Designing a nanobody against a Hyphomicrobiales stabilization protein

The target was a stabilization protein from Hyphomicrobiales, or possibly one domain of it.

Target sequence: MRLRYQKRALKPIETALTFVAHRSPQGAAHIEASLSAAIGLISRHPHCGRKTPIPGVRRFYLTPYPYFFNYFAGEEEIVVQRFRHAARKPLSFEAR

Starting nanobody sequence: EVQLVESGGGLVQAGGSLRLSCVASGIIVEYHAIAWYRQPPGNERDWVATILDGVTSYADSVKGRFTVSRDNAKNTLYLQMNSLEPEDTATYYCWDQAGDIWGQGTLVTVSS

Folding the sequences together gives this model.
């Protein structure tokens, strides 16, 4: 399964990692590792993210970190579309 | 239909151990992002541990004492809790991100 990022997803990822690294290089490394693990899981199991109202588009929360990204789970490719900071509370708690 | 069923909670003395189970149906736990949370009495639900693509992570308050693991043959997640403290008293839940499904919870009470 092919993986790619929309251009608008790449800048927010870089911004978030840079922001966290200024405060905690170790925290930035943990978030980066979590993102890498999430991408690995999505590549093998495209439906592991939460459904959205948009067909084929799912959302993955980087629990416990306050970030999520949207991705399109196509037949031959996965496209990371959006990466965003969420509220400081854990996203899964808010989803209740 | 997706269901998550936690079990293994109970009353334990401080310093003791418990192993919680989260048995899933309707999903394959290996293919999902599933996390452990806990809700202390009168408090908000707090993140405890995640297993994601074989990578485990833990809240600072439980590092070194709790271990998450997975048995794919039984479609079950485990939370091994050692060196329990009264502050670990809570209802423990597992959560499937894909379906936004929570289990019913299992109560852990740690007496001093």
């Amino acid at each position: 399964m092919r993986l790619r990022y929309q251009k608008r997803a790449l800048k927010p990822i870089e911004t978030a990692l840079t922001f966290v690294a200024h405060r905690s290089p170790q925290g930035a490394a943990h978030i980066e590792a979590s993102l890498s693990a999430a991408i690995g899981l999505i590549s093998r199991h495209p439906h592991c993210g939460r459904k959205t109202p948009i067909p084929g588009v799912r959302r993955f929360y980087l629990t416990p970190y306050p970030y999520f990204f949207n991705y399109f789970a196509g037949e031959e490719e996965i496209v990371v579309q959006r990466f965003r900071h969420a509220a400081r509370k854990p996203l899964s708690f808010e989803a209740r | 239909e997706v269901q998550l069923v936690e079990s293994g909670g109970g009353l334990v003395q401080a310093g003791g151990s418990l192993r919680l189970s989260c048995v899933a149906s309707g999903i394959i736990v290996e293919y999902h992002a599933i996390a452990w949370y806990r809700q202390p009495p009168g408090n908000e639900r707090d993140w405890v541990a995640t297993i994601l693509d074989g990578v485990t992570s833990y809240a600072d308050s439980v590092k070194g004492r709790f271990t998450v693991s997975r048995d794919n043959a039984k479609n079950t997640l485990y939370l091994q809790m050692n060196s329990l403290e009264p502050e670990d008293t809570a209802t423990y839940y597992c959560w499937d991100q894909a379906g936004d499904i929570w289990g019913q919870g299992t109560l852990v009470t740690v007496s001093s």

The site on the target spanned a helical face bearing A33, A37, L41 and R44, a loop including H45, C48 and R50, and a strand carrying F60 and Y61 that led on to T63 and P64. Nanobody residues are numbered sequentially along the chain, without an antibody numbering scheme. All structures and binding effects here were computed, not measured. Each mutant was compared with the baseline, the best design up to that point.

1. The first mutant combined W95Q, Q97L and D100W in CDR3. W95 had grazed target R50 and T63, Q97 had lain against target F60 and Y61 and hydrogen-bonded to the Y61 backbone, and D100 had formed a salt bridge with target R50. The calculation strongly disfavored the set, and no reliable pose emerged. Leucine and tryptophan could not reproduce the hydrogen bond and salt bridge, a plausible cost, although no single edit could be blamed.

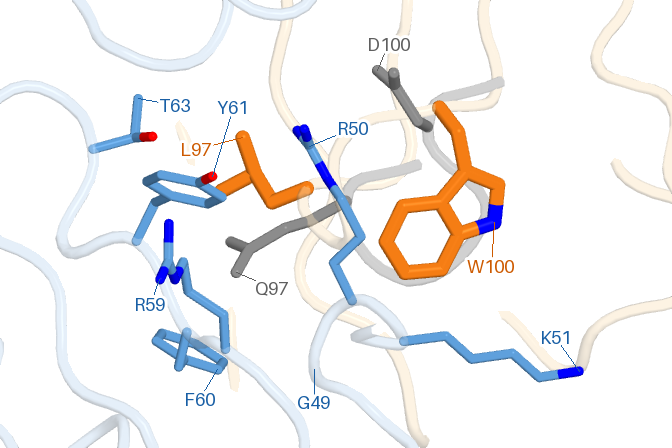
Q97L and D100W overlaid on the baseline pose near target R50, F60 and Y61, with old side chains in gray, new ones in orange and target residues in blue. These views use one predicted model apiece and draw its polar contacts as dashes; some don't hold up in repeat predictions, and the text doesn't count them.

2. D53Q changed a CDR2 aspartate that had rested on target L41 and paired with target R44. This mutant was far inferior by the score and could not be placed with confidence. Glutamine is longer and uncharged, so either poor fit or loss of the salt bridge may have mattered in this background.

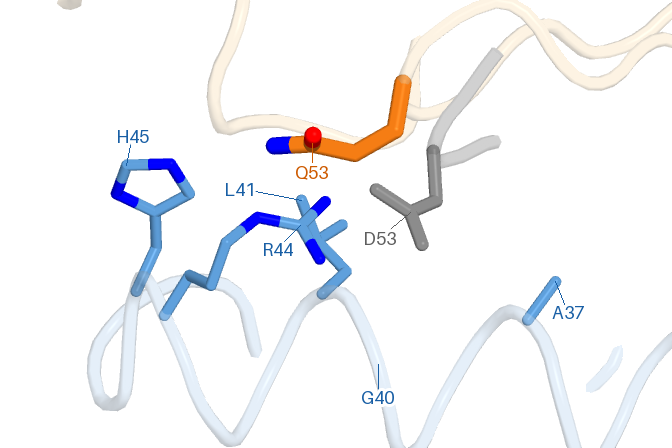
D53Q overlaid on the baseline pose near target L41 and R44.

3. In CDR1, Y31K replaced a tyrosine that had leaned against target H45. It was heavily disfavored by the calculation, leaving the binding mode uncertain. A flexible, positively charged lysine was probably a poor substitute for a flat ring beside the histidine, particularly with target R44 next door.

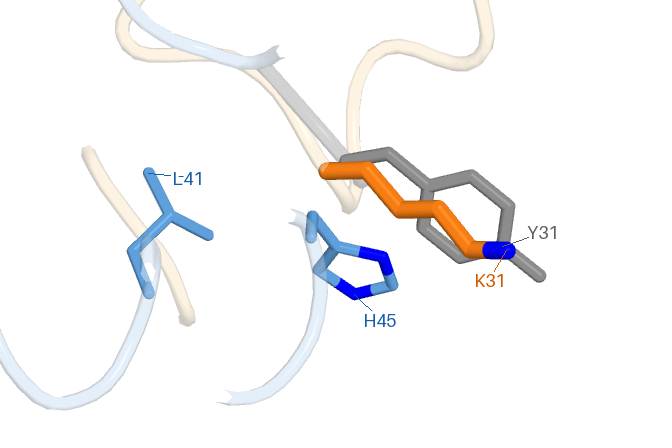
Y31K overlaid on the baseline pose beside target L41 and H45.

4. V55L lengthened a CDR2 side chain that had contacted A37 on the target helix. The mutant was superior by the score and became the baseline. Leucine reached both A33 and A37 of the target, and elsewhere binder W102 met target F93. Those alanines lie a helical turn apart and offer a low, nonpolar surface, which the longer side chain probably covered better.

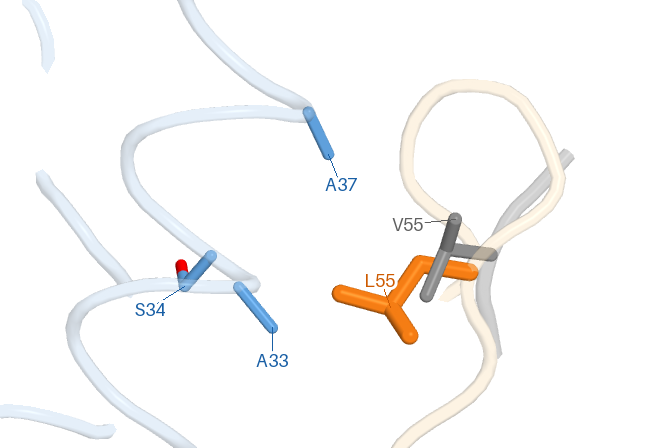
V55L beside target A33, S34 and A37.

5. D53G removed the CDR2 side chain that now touched target A37 and L41 while still pairing with R44. The calculation disfavored it by a wide margin and gave no dependable pose. Glycine supplies neither charge nor side-chain packing, and the rest of this baseline's interface apparently could not compensate.

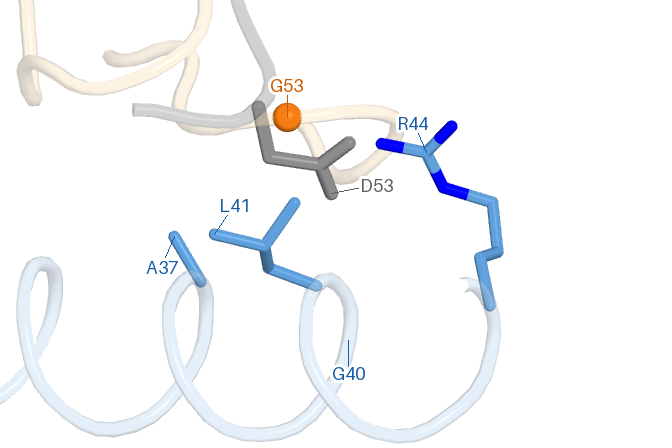
D53G near target A37, L41 and R44.

6. Y31F, D53V and G54D came together across CDR1 and CDR2. Y31 had contacted target H45, D53 had engaged target A37, L41 and R44, and G54 had made no consistent contact. By the score the combination was far inferior, and its placement was unresolved. Moving the negative charge one position along evidently did not preserve the interface, but the edits' separate effects could not be read from this mutant.

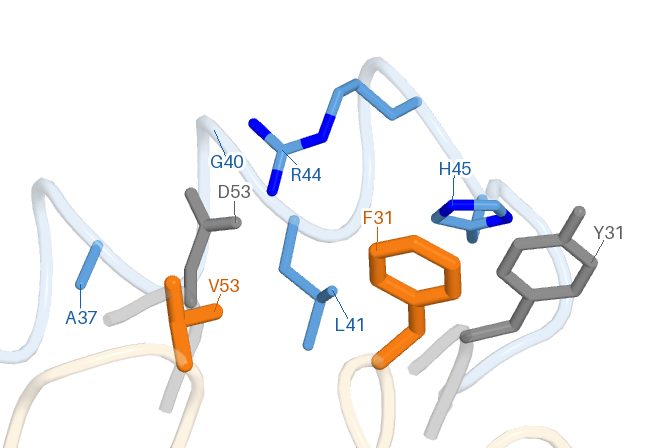
D53V and Y31F near target L41, R44 and H45.

7. D53V was then made alone, again replacing the aspartate that lay on target A37 and L41 and bridged to R44. It was disfavored by the calculation, though less severely than the triple mutant. Valine kept the L41 contact, and binder L55 picked up target S34, but the A37 contact and the salt bridge were gone. Nonpolar packing seemed to replace only part of what aspartate gave this baseline.

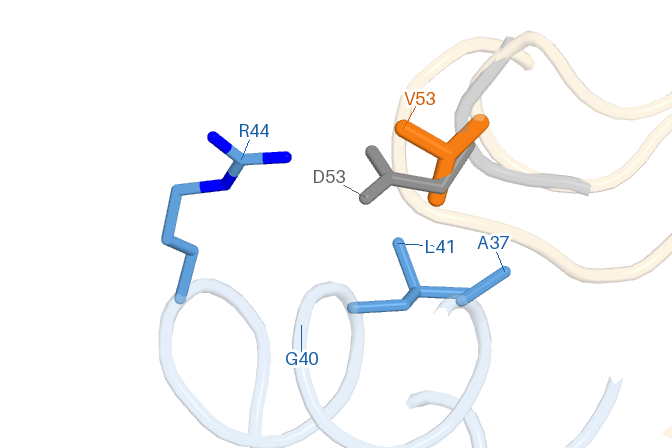
D53V beside target A37, L41 and R44.

8. V29I, H32Y and A33Q remodelled CDR1. V29 had no persistent target contact, H32 had only brushed target L41 and C48, and binder A33 had sat against target F60. The calculation favored this mutant, and all three edits were carried forward. I29 still made no lasting contact, but Y32 settled against target C48, and Q33 kept F60 while hydrogen-bonding to the backbone of target Y61. Binder W95 gained target T63, whereas binder W47, A98 and W102 lost their packing with target T63, C48 and F93, respectively. Better coverage of the loop and a new bond to the strand could explain the gain, though no edit was isolated.

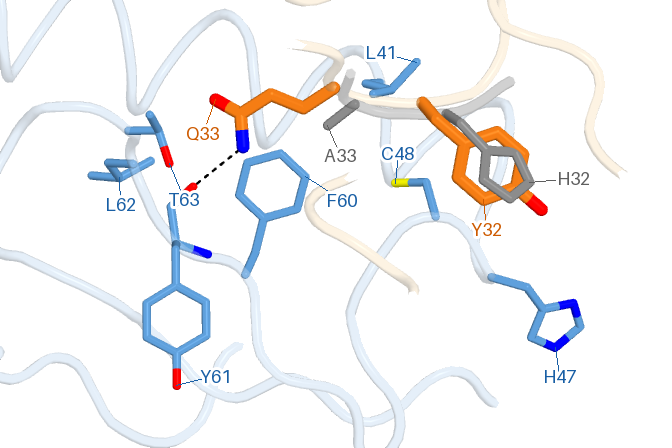
A33Q and H32Y near target C48, F60 and Y61.

9. T50D put a charge at a CDR2 position that had only lightly touched target T63. The result was much inferior by the score, with no trustworthy pose. So light a contact explained little by itself, but a carboxylate may have been costly to bury there without a positive partner.

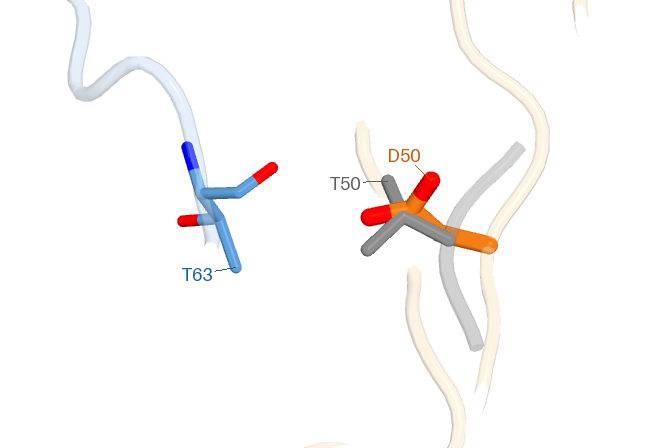
T50D overlaid on the baseline pose beside target T63.

10. D53G was tried again, now with the remodelled CDR1. The aspartate still contacted target A37 and L41 and formed its salt bridge with R44. This time the edit was favored by the calculation, and it entered the baseline. Glycine made only glancing contact with R44, so the contacts did not explain the gain. Since mutant 5 differed only in lacking the three CDR1 edits, they may have anchored the nanobody well enough to make the salt bridge dispensable, letting glycine's flexibility help the CDR2 turn.

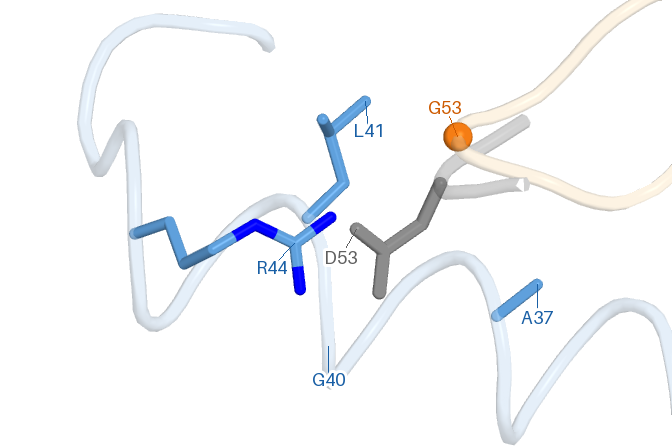
D53G beside target A37, L41 and R44.

11. L52V shortened the CDR2 leucine that had nestled among target A37, A38, L41 and F60. The score rated it inferior. Valine retained A37 and L41 but no longer reached A38 or F60, while binder W95 gained a contact with target L91. Leucine's length probably let it fill the hydrophobic space between helix and strand.

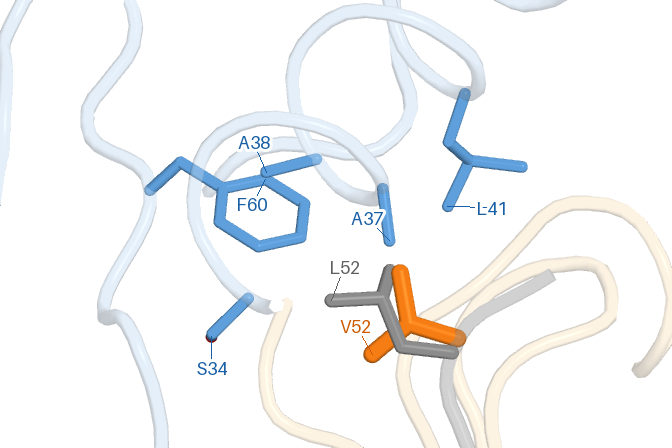
L52V among target A37, A38, L41 and F60.

12. Y32H, Q33S and L55V reduced three side chains in CDR1 and CDR2. Y32 had covered target C48, Q33 had touched target F60 and by now hydrogen-bonded to the backbone of both Y61 and T63, and L55 had spanned target A33 and A37. The calculation strongly disfavored the mutant. H32 merely skimmed target L41, S33 kept F60 without the hydrogen bonds, and V55 reached only A37. Binder Q97 gained target F60, but that apparently did not offset the combined retreat from loop, strand and helix.

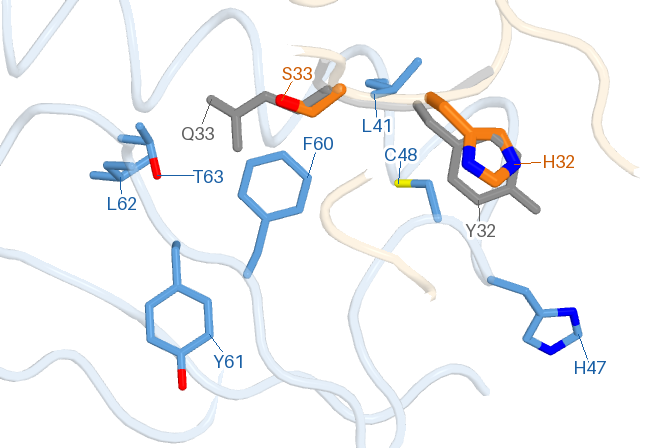
Q33S and Y32H near target C48, F60, Y61 and T63.

13. A98W enlarged a CDR3 alanine that had lain in loose contact with the target loop from C48 to K51. This mutant proved far inferior by the score. Tryptophan did press against target C48, but the pose shifted and binder L55 lost target A33. The bulky ring probably could not be accommodated without displacing the nanobody.

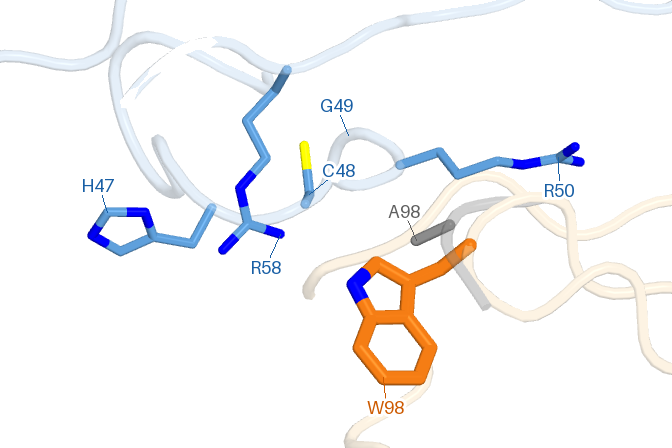
A98W beside target C48, G49 and R50.

14. D100S replaced the CDR3 aspartate that had lain alongside target R50 and formed a salt bridge with it. The edit was sharply disfavored by the calculation, and no convincing pose remained. Serine is shorter and neutral, so the likeliest cause was loss of the charge pairing with the arginine.

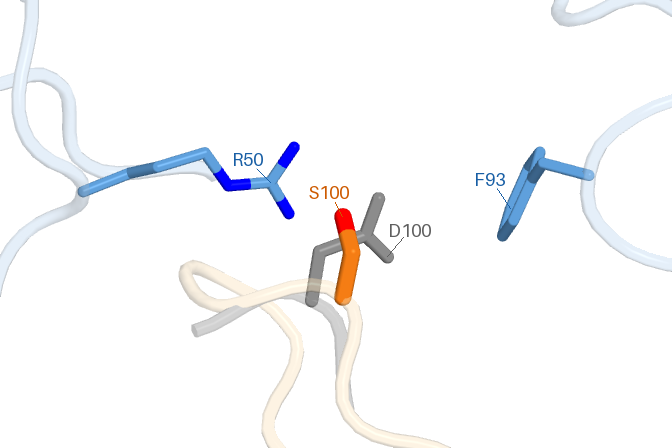
D100S overlaid on the baseline pose near target R50 and F93.

15. Y31G in CDR1 was combined with T50P and L55P in CDR2. Y31 had contacted target H45, T50 had grazed target T63 and P64, and L55 had covered target A33 and A37. The score placed the mutant far below the baseline, and its orientation on the target was undetermined. Removing the ring and constraining the backbone with two prolines were both plausible causes, but could not be separated.

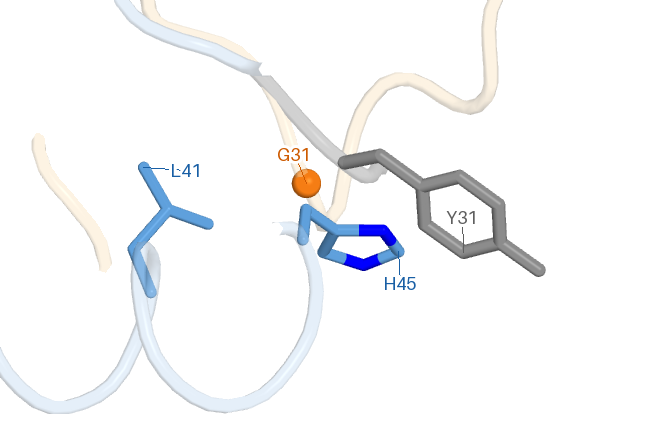
Y31G beside target L41 and H45.

16. Y31F, now alone, removed just the hydroxyl from the CDR1 tyrosine lying against target H45. The mutant was essentially equivalent by the score, and the baseline kept tyrosine. Phenylalanine preserved the H45 contact. Taken with the lysine result, this suggested that the ring mattered and the hydroxyl added little.

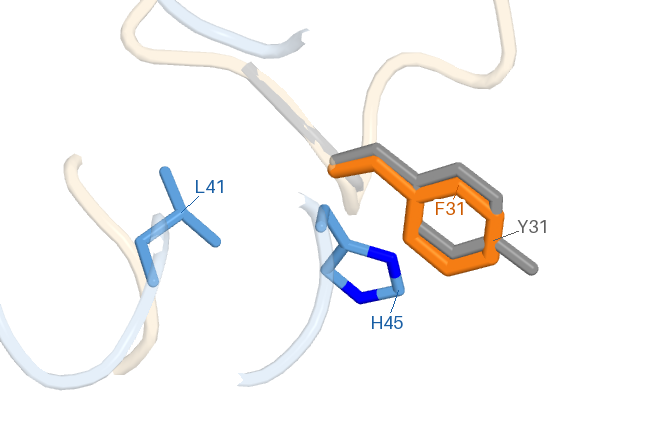
Y31F beside target L41 and H45.

17. L55D exchanged the CDR2 leucine over target A33 and A37 for aspartate. The calculation disfavored it heavily and did not settle on a credible pose. Alanine methyl groups offer a carboxylate no compensation for lost water, which fitted the apparent preference for a longer nonpolar side chain here.

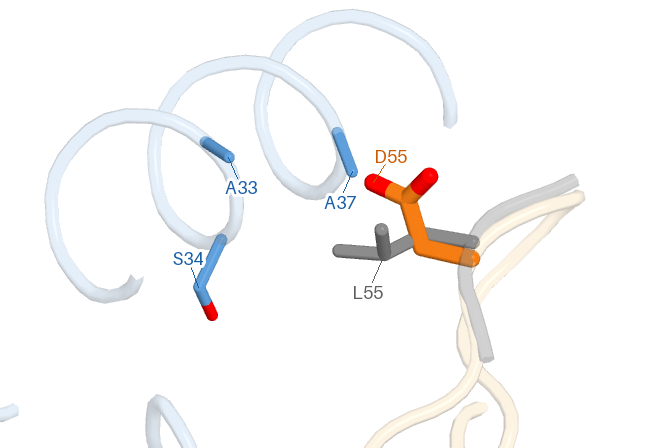
L55D overlaid near target A33, S34 and A37.

18. Y31I and Q33Y in CDR1 were joined by L52Y in CDR2. Y31 had rested on target H45, Q33 had contacted target F60 and bonded to the Y61 and T63 backbone, and L52 had filled the space by target A37, A38, L41 and F60. The mutant was greatly inferior by the score and lacked a well-defined pose. Two new tyrosines may have crowded the region around F60, though losing the ring at binder position 31 or the glutamine's hydrogen bonds could also have contributed.

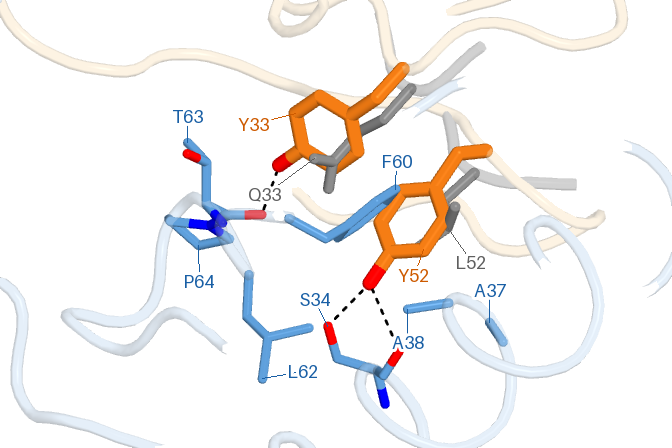
L52Y and Q33Y near target A37, A38, F60 and T63.

The best design overall was mutant 10, carrying V29I, H32Y, A33Q, D53G and V55L. It was far superior to the starting nanobody by the score, and its interface was predicted with confidence.

Final sequence: EVQLVESGGGLVQAGGSLRLSCVASGIIIEYYQIAWYRQPPGNERDWVATILGGLTSYADSVKGRFTVSRDNAKNTLYLQMNSLEPEDTATYYCWDQAGDIWGQGTLVTVSS

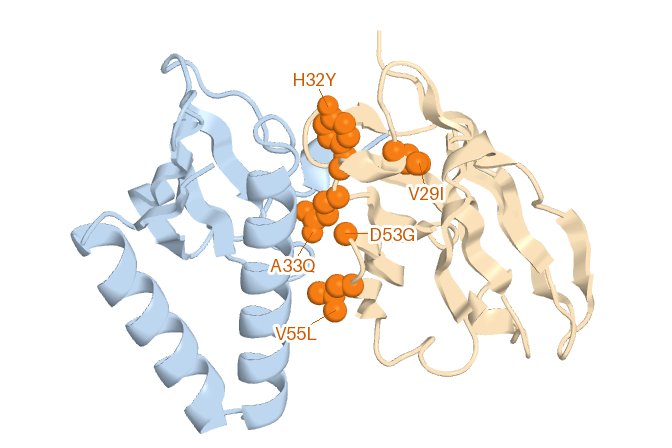
The final complex, with the target in pale blue, the nanobody in pale orange and side chains that differ from the start as orange spheres.

Against this target, the predictions favored nonpolar coverage of the helix, with binder L52 reaching between helix and strand to target F60 and binder L55 lying over target A33 and A37. Along the target loop, they favored an aromatic ring at binder position 31 against H45, a small residue at 98, and an aspartate at 100 to pair with R50. Binder Y32 against target C48 and binder Q33 bonding to the Y61 and T63 backbone belonged to the preferred arrangement, though neither was tested alone. The same caution applied to binder Q97, bonded to target R50 and Y61, and to binder W95 beside target T63. Position 53 depended on context, with aspartate preferred before CDR1 was remodelled and glycine afterwards. The predictions argued against lysine at binder position 31, aspartate at 50 or 55, shorter side chains at 52 or 55, tryptophan at 98, and loss of the charge at 100.